The target is the ribonuclease VapC from Streptomycetaceae.

Target sequence: MIYLLDTNVVSEITTRPKPAPAVVAWARSVPSTGLYLSVITIAEIEAGIAATPDLVRRAVFERALESIRVDYSDRIAAVGEQEALAYLALHRKLKSTGTSIDPPDALIAATALANGWTLVSRNVKHLARTGALLLNPWEYEG

Starting nanobody, numbered sequentially along the chain: QVQLVESGGGLVQAGGSLRLSCAASGSVSSKDPMGWYRQAPGKQRELVAAILSPDETVYADSVKGRFTLSRDNAKNTVYLQMNSLKPEDTAVYYCNVFRLISYWGQGTQVTVSS

Folding the sequences together gives this model.
């Protein structure tokens, strides 16, 4: 089983000083070989680091991101041809139903759709219209 | 799995010193970044100090010059030497390992009386 972590899950388990216990318990219940990240999530985290004015906090976040890049170098999903095709198909579907999803979220959902992976997110209600398989780790019961 | 055990907390008068220890066990490497956070009553948990690499240690402004963080790689243990303690340093101190899934200890209470 492969789980694609969206950005809010990664932020919760990596840098939040007091992460939700359910999310942490879920993340620890999955073998590390089953945890994948999108290249879009890496970019969003880098943008958040660049916007952090506290130099000490920024340095901590930069080191955390570098550790992820090293440890998960083979599990960062790119946006290749199949992901791009899935994204455009998803965009057409959402447009036809009047649904709006920000491009970063739509690209991450398209990545899950293209690969048949489960998208792990807090925003399952918002993402439900994508047709991706969804899991909300804040609702994990052990 | 990783376990972190903090020790060395206690009650001390203002101007005094304490040394906190955090022993890491399990799958922690001497290259994993480690640090200390604290949480005072009614406040959010805040960074105190972290060893990010062998050449980079960072401190919160409120503790610079008073606290020193060091690491014993042979024991996978970090030490926080806290000098010139103030009542404002009163908090539960938590050890942390920085990874995709961060690990935290149970905390050790430090109380500084005036």
């Amino acid at each position: 089983m492969i789980y694609l972590l969206d950005t809010n899950v990664v932020s919760e388990i990596t840098t939040r000083p007091k992460p939700a216990p359910a999310v942490v318990a879920w993340a620890r219940s999955v073998p590390s070989t089953g945890l994948y990240l999108s290249v879009i999530t890496i970019a969003e985290i880098e943008a958040g680091i660049a916007a952090t004015p506290d130099l000490v906090r920024r340095a901590v976040f930069e080191r955390a991101l570098e550790s992820i890049r090293v440890d998960y170098s083979d599990r960062i999903a790119a946006v290749g041809e199949q992901e791009a095709l899935a994204y455009l198909a998803l965009h057409r579907k959402l447009k036809s139903t009047g649904t709006s999803i920000d491009p970063p979220d739509a690209l991450i959902a398209a990545t899950a759709l293209a690969n048949g992976w489960t998208l792990v997110s807090r925003n399952v209600k918002h993402l439900a219209r994508t047709g991706a398989l969804l899991l909300n780790p804040w609702e994990y019961e052990g | 799995q990783v376990q972190l055990v903090e020790s060395g907390g206690g009650l001390v008068q203002a101007g005094g010193s304490l040394r906190l220890s955090c022993a890491a066990s399990g799958s922690v490497s001497s290259k994993d970044p480690m640090g200390w956070y604290r949480q005072a009553p009614g406040k959010q948990r805040e960074l105190v100090a972290a060893i990010l690499s062998p050449d980079e240690t960072v401190y919160a402004d409120s503790v610079k010059g008073r606290f020193t963080l060091s690491r014993d790689n042979a024991k996978n243990t970090v030490y926080l030497q806290m000098n010139s303690l103030k009542p404002e340093d009163t908090a539960v101190y938590y050890c942390n390992v920085f990874r995709l899934i961060s690990y935290w200890g149970q905390g050790t209470q430090v109380t500084v009386s005036s």

All structures here are computed, and the effect of each swap is judged from those predictions, not from measurement.

## Trial 1: Position 101

What does Ile101Trp do in the nanobody's CDR3? It is predicted to be very harmful. Isoleucine rests against Ala27 and Arg28 in a target helix, whereas the tryptophan variant cannot be placed reliably. The large ring may not fit there. The starting design remains the baseline.

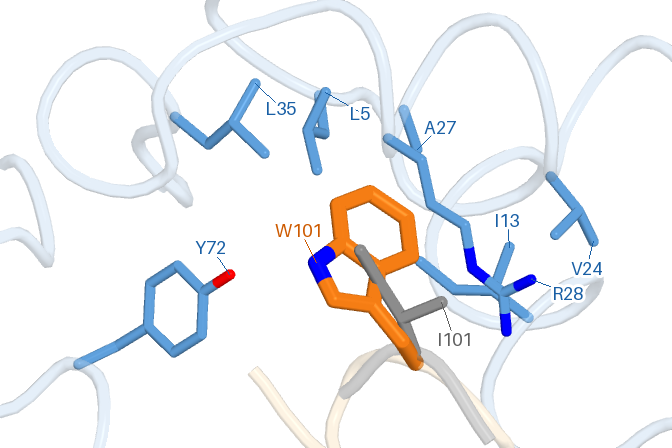
Ile101Trp is shown near Ala27 and Arg28, with the old side chain gray, the new one orange and target residues blue. In every panel, a dashed line is a polar contact in that particular model; only those that persist from model to model count as bonds in the text.

## Trial 2: Position 100

How does Leu100His, also in CDR3, fare? Predicted affinity falls sharply. Leucine sits among the target's Val10, Ile13, Leu37, Ile68 and Tyr72, while its backbone hydrogen-bonds to Thr14. Histidine yields no trustworthy complex, perhaps because a polar ring suits this greasy pocket poorly. Leucine stays.

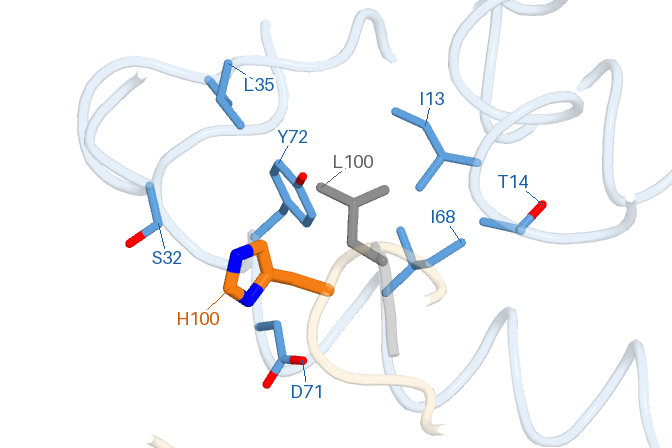
Leu100His appears with the target's Ile13, Thr14, Ile68 and Tyr72.

## Trial 3: Position 100 again

What about Leu100Asn? It underperforms badly in silico and is dropped. Leucine's pocket contacts give way to an uncertain binding mode. Asparagine is close to leucine in size, which suggests that the cost lies in burying a polar amide among hydrophobic side chains.

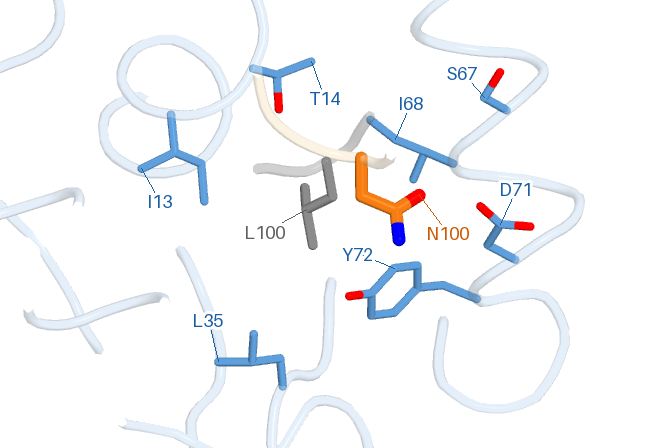
Leu100Asn, overlaid on the earlier pose, is shown with the target's Ile13, Thr14, Ile68 and Tyr72.

## Trial 4: Position 102

What follows from Ser102Thr in CDR3? The swap is predicted to be helpful and enters the baseline. Both residues hydrogen-bond to the backbone of the target's Ile13 and Thr14. Threonine loses serine's backbone bond to Arg28 but also nestles against Thr14, and the binder's Phe98 now reaches the target's Ala64. The extra methyl group probably adds packing while the hydroxyl keeps its role.

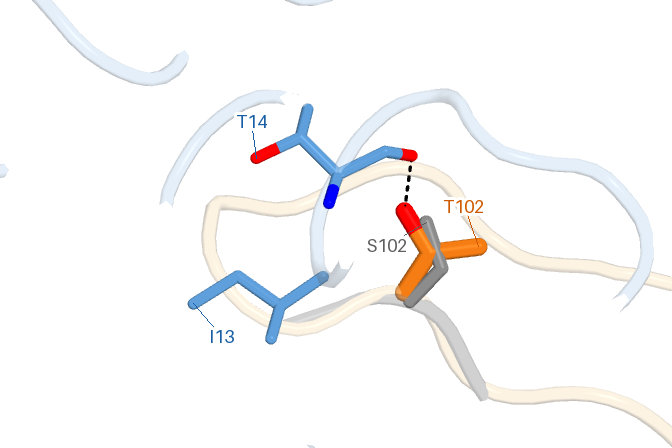
Ser102Thr is drawn beside the target's Ile13 and Thr14.

## Trial 5: Position 101 again

How does Ile101Val compare? Predicted affinity falls, so isoleucine is kept. Valine, one carbon smaller, still touches the target's Ala27 but no longer meets Arg28. Taken with tryptophan, this suggests a site that needs a closely matched size.

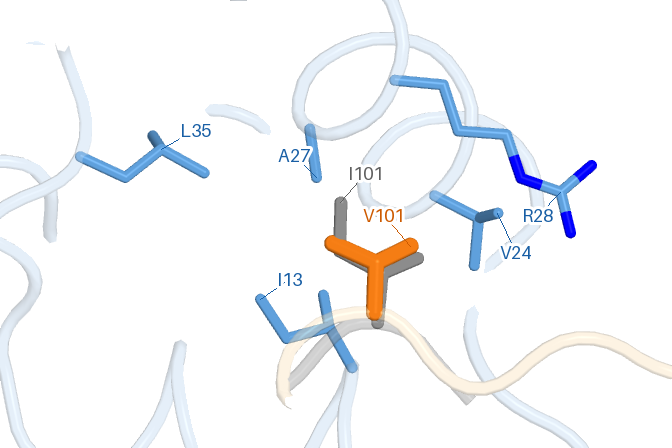
Ile101Val is shown with the target's Val24, Ala27 and Arg28.

## Trial 6: Position 57

What is the effect of Thr57Asn in CDR2? It outperforms the baseline in silico and is carried forward. Neither residue makes lasting contact with the target, although the binder's framework Leu47 gains a contact with the target's Arg57. Any benefit seems indirect, and the contacts do not reveal how it arises.

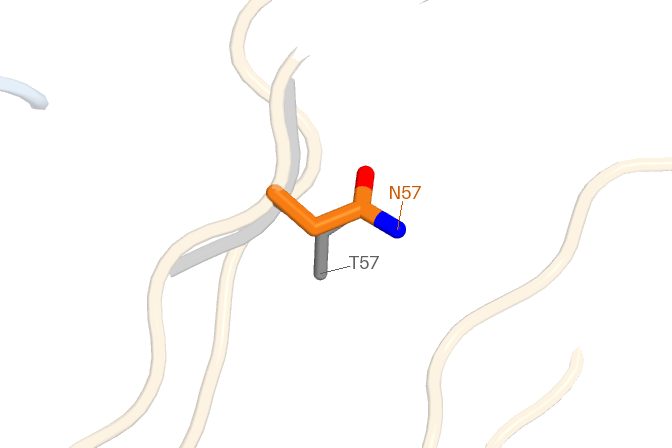
Thr57Asn is shown with no target residue near enough to draw.

## Trial 7: Positions 53 and 100

What happens with Ser53Gly in CDR2 and Leu100Pro together? The pair is predicted to be severely damaging and is discarded. Ser53 only grazes the target's Arg63, while Leu100 fills its pocket and bonds to Thr14; the variant has no dependable placement. Proline lacks a backbone NH and leucine's reach, making it the likelier cause, but the swaps are not tested separately.

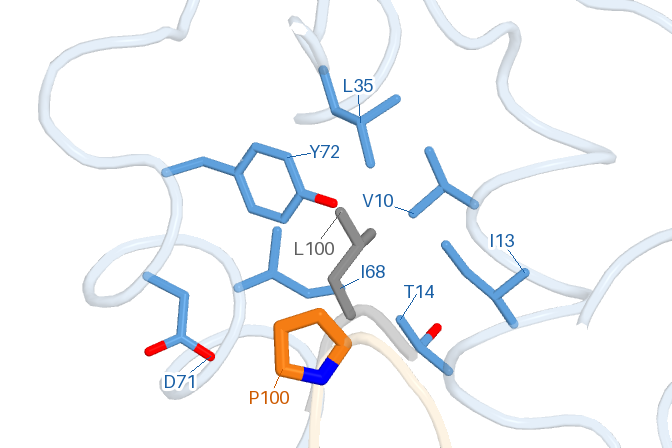
Leu100Pro is drawn with the target's Val10, Ile13, Thr14, Leu35, Ile68 and Tyr72.

## Trial 8: Positions 55 and 98

How do Asp55Thr in CDR2 and Phe98Pro in CDR3 fare together? Predicted affinity rises, and both join the baseline. Position 55 has no steady target contact before or after. Proline keeps phenylalanine's contact with the target's Ala64 but gives up Val60. The binder's Thr102 gains a backbone hydrogen bond to the target's Arg28, and its Asp32 no longer lies near the target's like-charged Asp71. A stiffer loop or reduced repulsion could contribute, but neither swap can be credited alone.

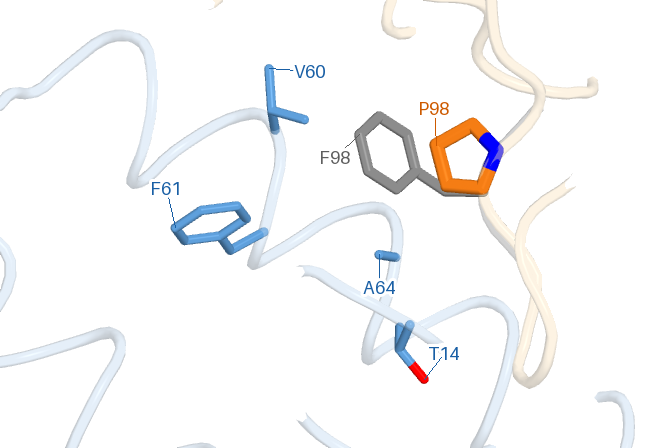
Phe98Pro appears with the target's Val60, Phe61 and Ala64.

## Trial 9: Position 100, an aromatic ring

What does Leu100Phe bring? It is predicted to be strongly harmful, so leucine stays. Phenylalanine keeps leucine's hydrophobic partners and also reaches the target's Leu5 and Leu37. However, the backbone-to-backbone hydrogen bond with Thr14 disappears, as does the contact between the binder's Pro98 and the target's Ala64. The ring may push the loop out of position, so touching more residues need not mean a better fit.

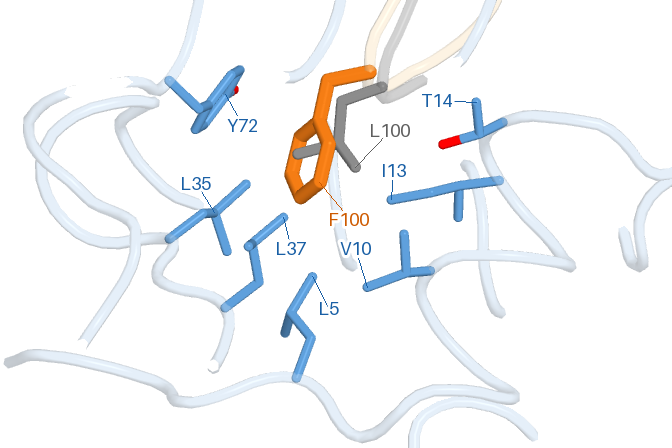
Leu100Phe is shown among the target's Leu5, Val10, Ile13, Thr14, Leu35, Leu37 and Tyr72.

## Trial 10: Position 103

How does Tyr103Asn in CDR3 perform? It falls far short of the baseline in silico and is set aside. Tyrosine lies against the target's Arg28 and hydrogen-bonds to it, whereas asparagine only brushes it. The binder's Pro33 gains a contact with the target's Ser67, but Tyr37's contact with Pro17, Arg45's hydrogen bond to Pro17 and Leu100's contact with Ile68 all go. The ring's hold on arginine may steady the wider interface.

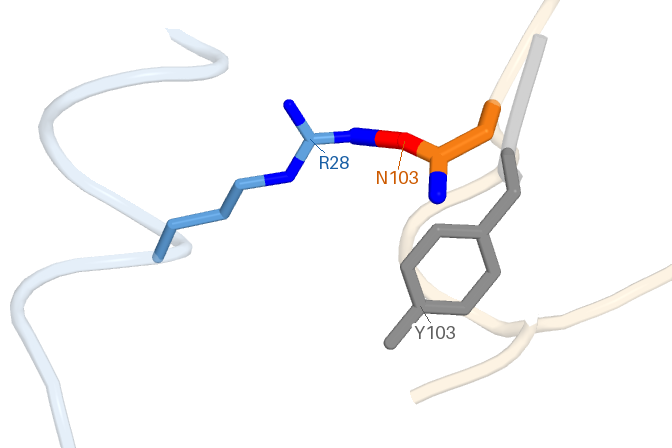
Tyr103Asn is drawn next to the target's Arg28.

## Trial 11: Position 102 again

What comes of Thr102Tyr? Predicted affinity drops steeply, and threonine is retained. Its close fit against the target's Ile13 and Thr14 is replaced by an unreliable model. Tyrosine also has a hydroxyl, but probably holds it too far out, on a ring too bulky for this spot.

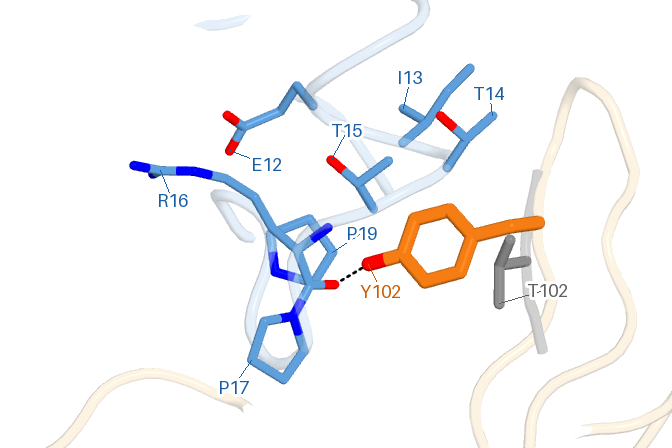
Tyr102 replaces Thr102 in this view of the target's Ile13, Thr14, Arg16 and Pro17.

## Trial 12: Position 103 again

And Tyr103Gly? This swap is predicted to be highly damaging and is not kept. Glycine has no side chain to replace tyrosine's contacts with the target's Arg28, and no convincing complex emerges. As with asparagine, losing the ring is a plausible cause.

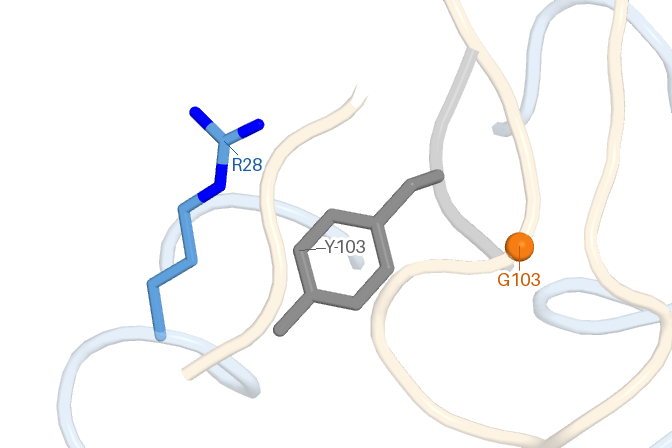
Tyr103Gly appears beside the target's Arg28.

## Trial 13: Position 99

What does Arg99Thr do in CDR3? It underperforms by a wide margin in silico, so arginine stays. Arginine only skims the target's Thr14, Ile68 and Asp71, while threonine meets Val60 instead. The binder's Tyr37 and Trp104 lose the target's Pro17, and Leu100 loses Ile68. Arginine may help orient the loop or offset Asp71's charge, though its light contacts do not explain so large an effect.

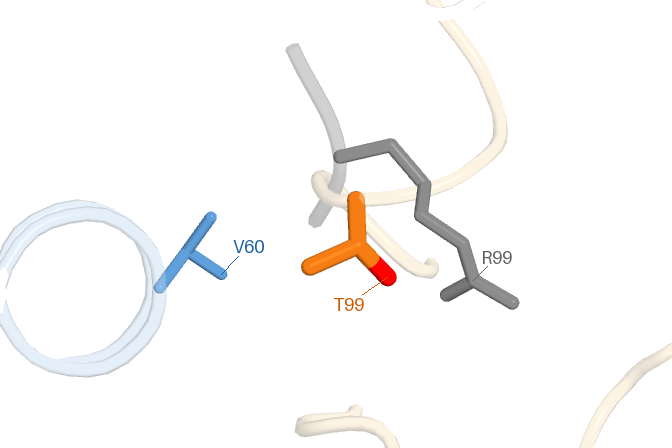
Arg99Thr is shown near the target's Val60, with the old binder overlaid on the new pose.

## Trial 14: Position 52

How does Leu52Lys in CDR2 turn out? It is predicted to be very harmful and is dropped. Leucine covers the target's Ala59 and Val60, and its backbone hydrogen-bonds to Arg63. With lysine the binder's position becomes uncertain, possibly because a positive charge lands on a nonpolar patch beside an arginine.

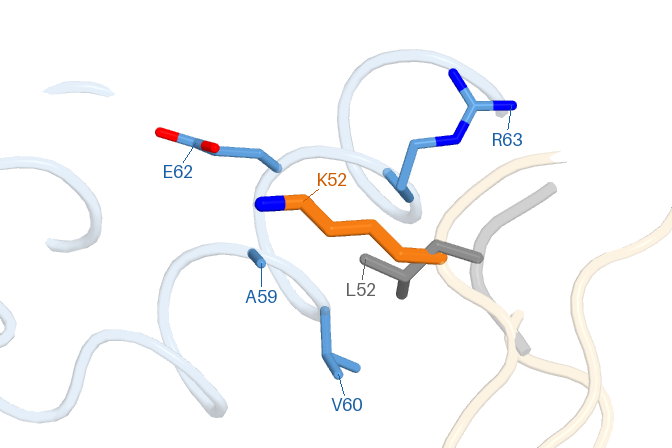
Leu52Lys, overlaid on the earlier pose, is drawn with the target's Ala59, Val60, Glu62 and Arg63.

## Trial 15: Positions 29 and 98

What results from Ser29Thr in CDR1 combined with Pro98Ile? The pair is predicted to be tolerated, with essentially no change, and the baseline stands. Position 29 makes no lasting target contact either way, and isoleucine touches the target's Ala64 as proline does. The binder's Thr102 loses its backbone bond to the target's Arg28 without evident net cost.

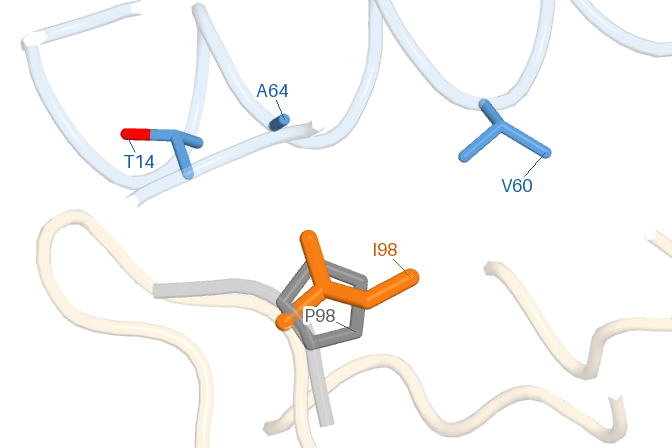
Pro98Ile is shown with the target's Thr14, Val60 and Ala64.

## What this target wants

The best design comes from trial 8 and carries Asp55Thr, Thr57Asn, Phe98Pro and Ser102Thr. It far outperforms the start in silico, with a confidently modelled interface.

Final sequence: QVQLVESGGGLVQAGGSLRLSCAASGSVSSKDPMGWYRQAPGKQRELVAAILSPTENVYADSVKGRFTLSRDNAKNTVYLQMNSLKPEDTAVYYCNVPRLITYWGQGTQVTVSS

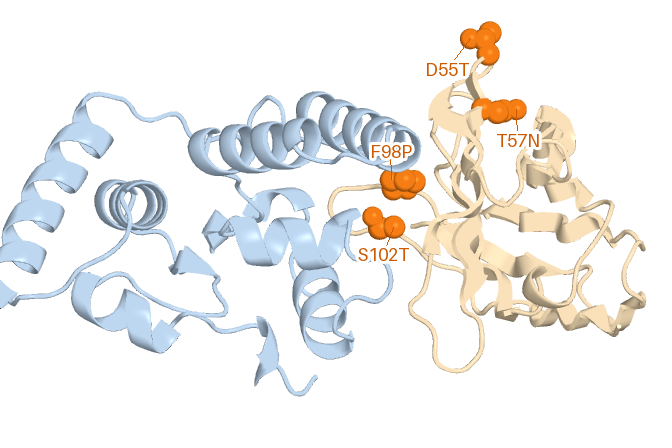
The final complex shows the target in pale blue, the binder in pale orange and the changed side chains as orange spheres.

The predictions favor a closely fitted CDR3. They prefer leucine at 100, in the target pocket formed by Val10, Ile13, Leu35, Ile68 and Tyr72, with its backbone bonded to Thr14. They also favor arginine at 99, isoleucine at 101 against Ala27 and Arg28, a small hydroxyl-bearing threonine at 102 beside Ile13 and Thr14, and tyrosine at 103 against Arg28. Position 98 appears more permissive.

Outside CDR3, the predictions favor nonpolar Leu52 over the target's Ala59 and Val60. The binder's Pro33, Leu47 and Val58 meet the same helix, and its Tyr37, Arg45 and Trp104 gather around the target's Pro17, though none of these is varied.

The changes to avoid, by these predictions, are polar or aromatic residues at 100, bulky rings at 101 or 102, shorter side chains at 99, 101 or 103, and a positive charge at 52.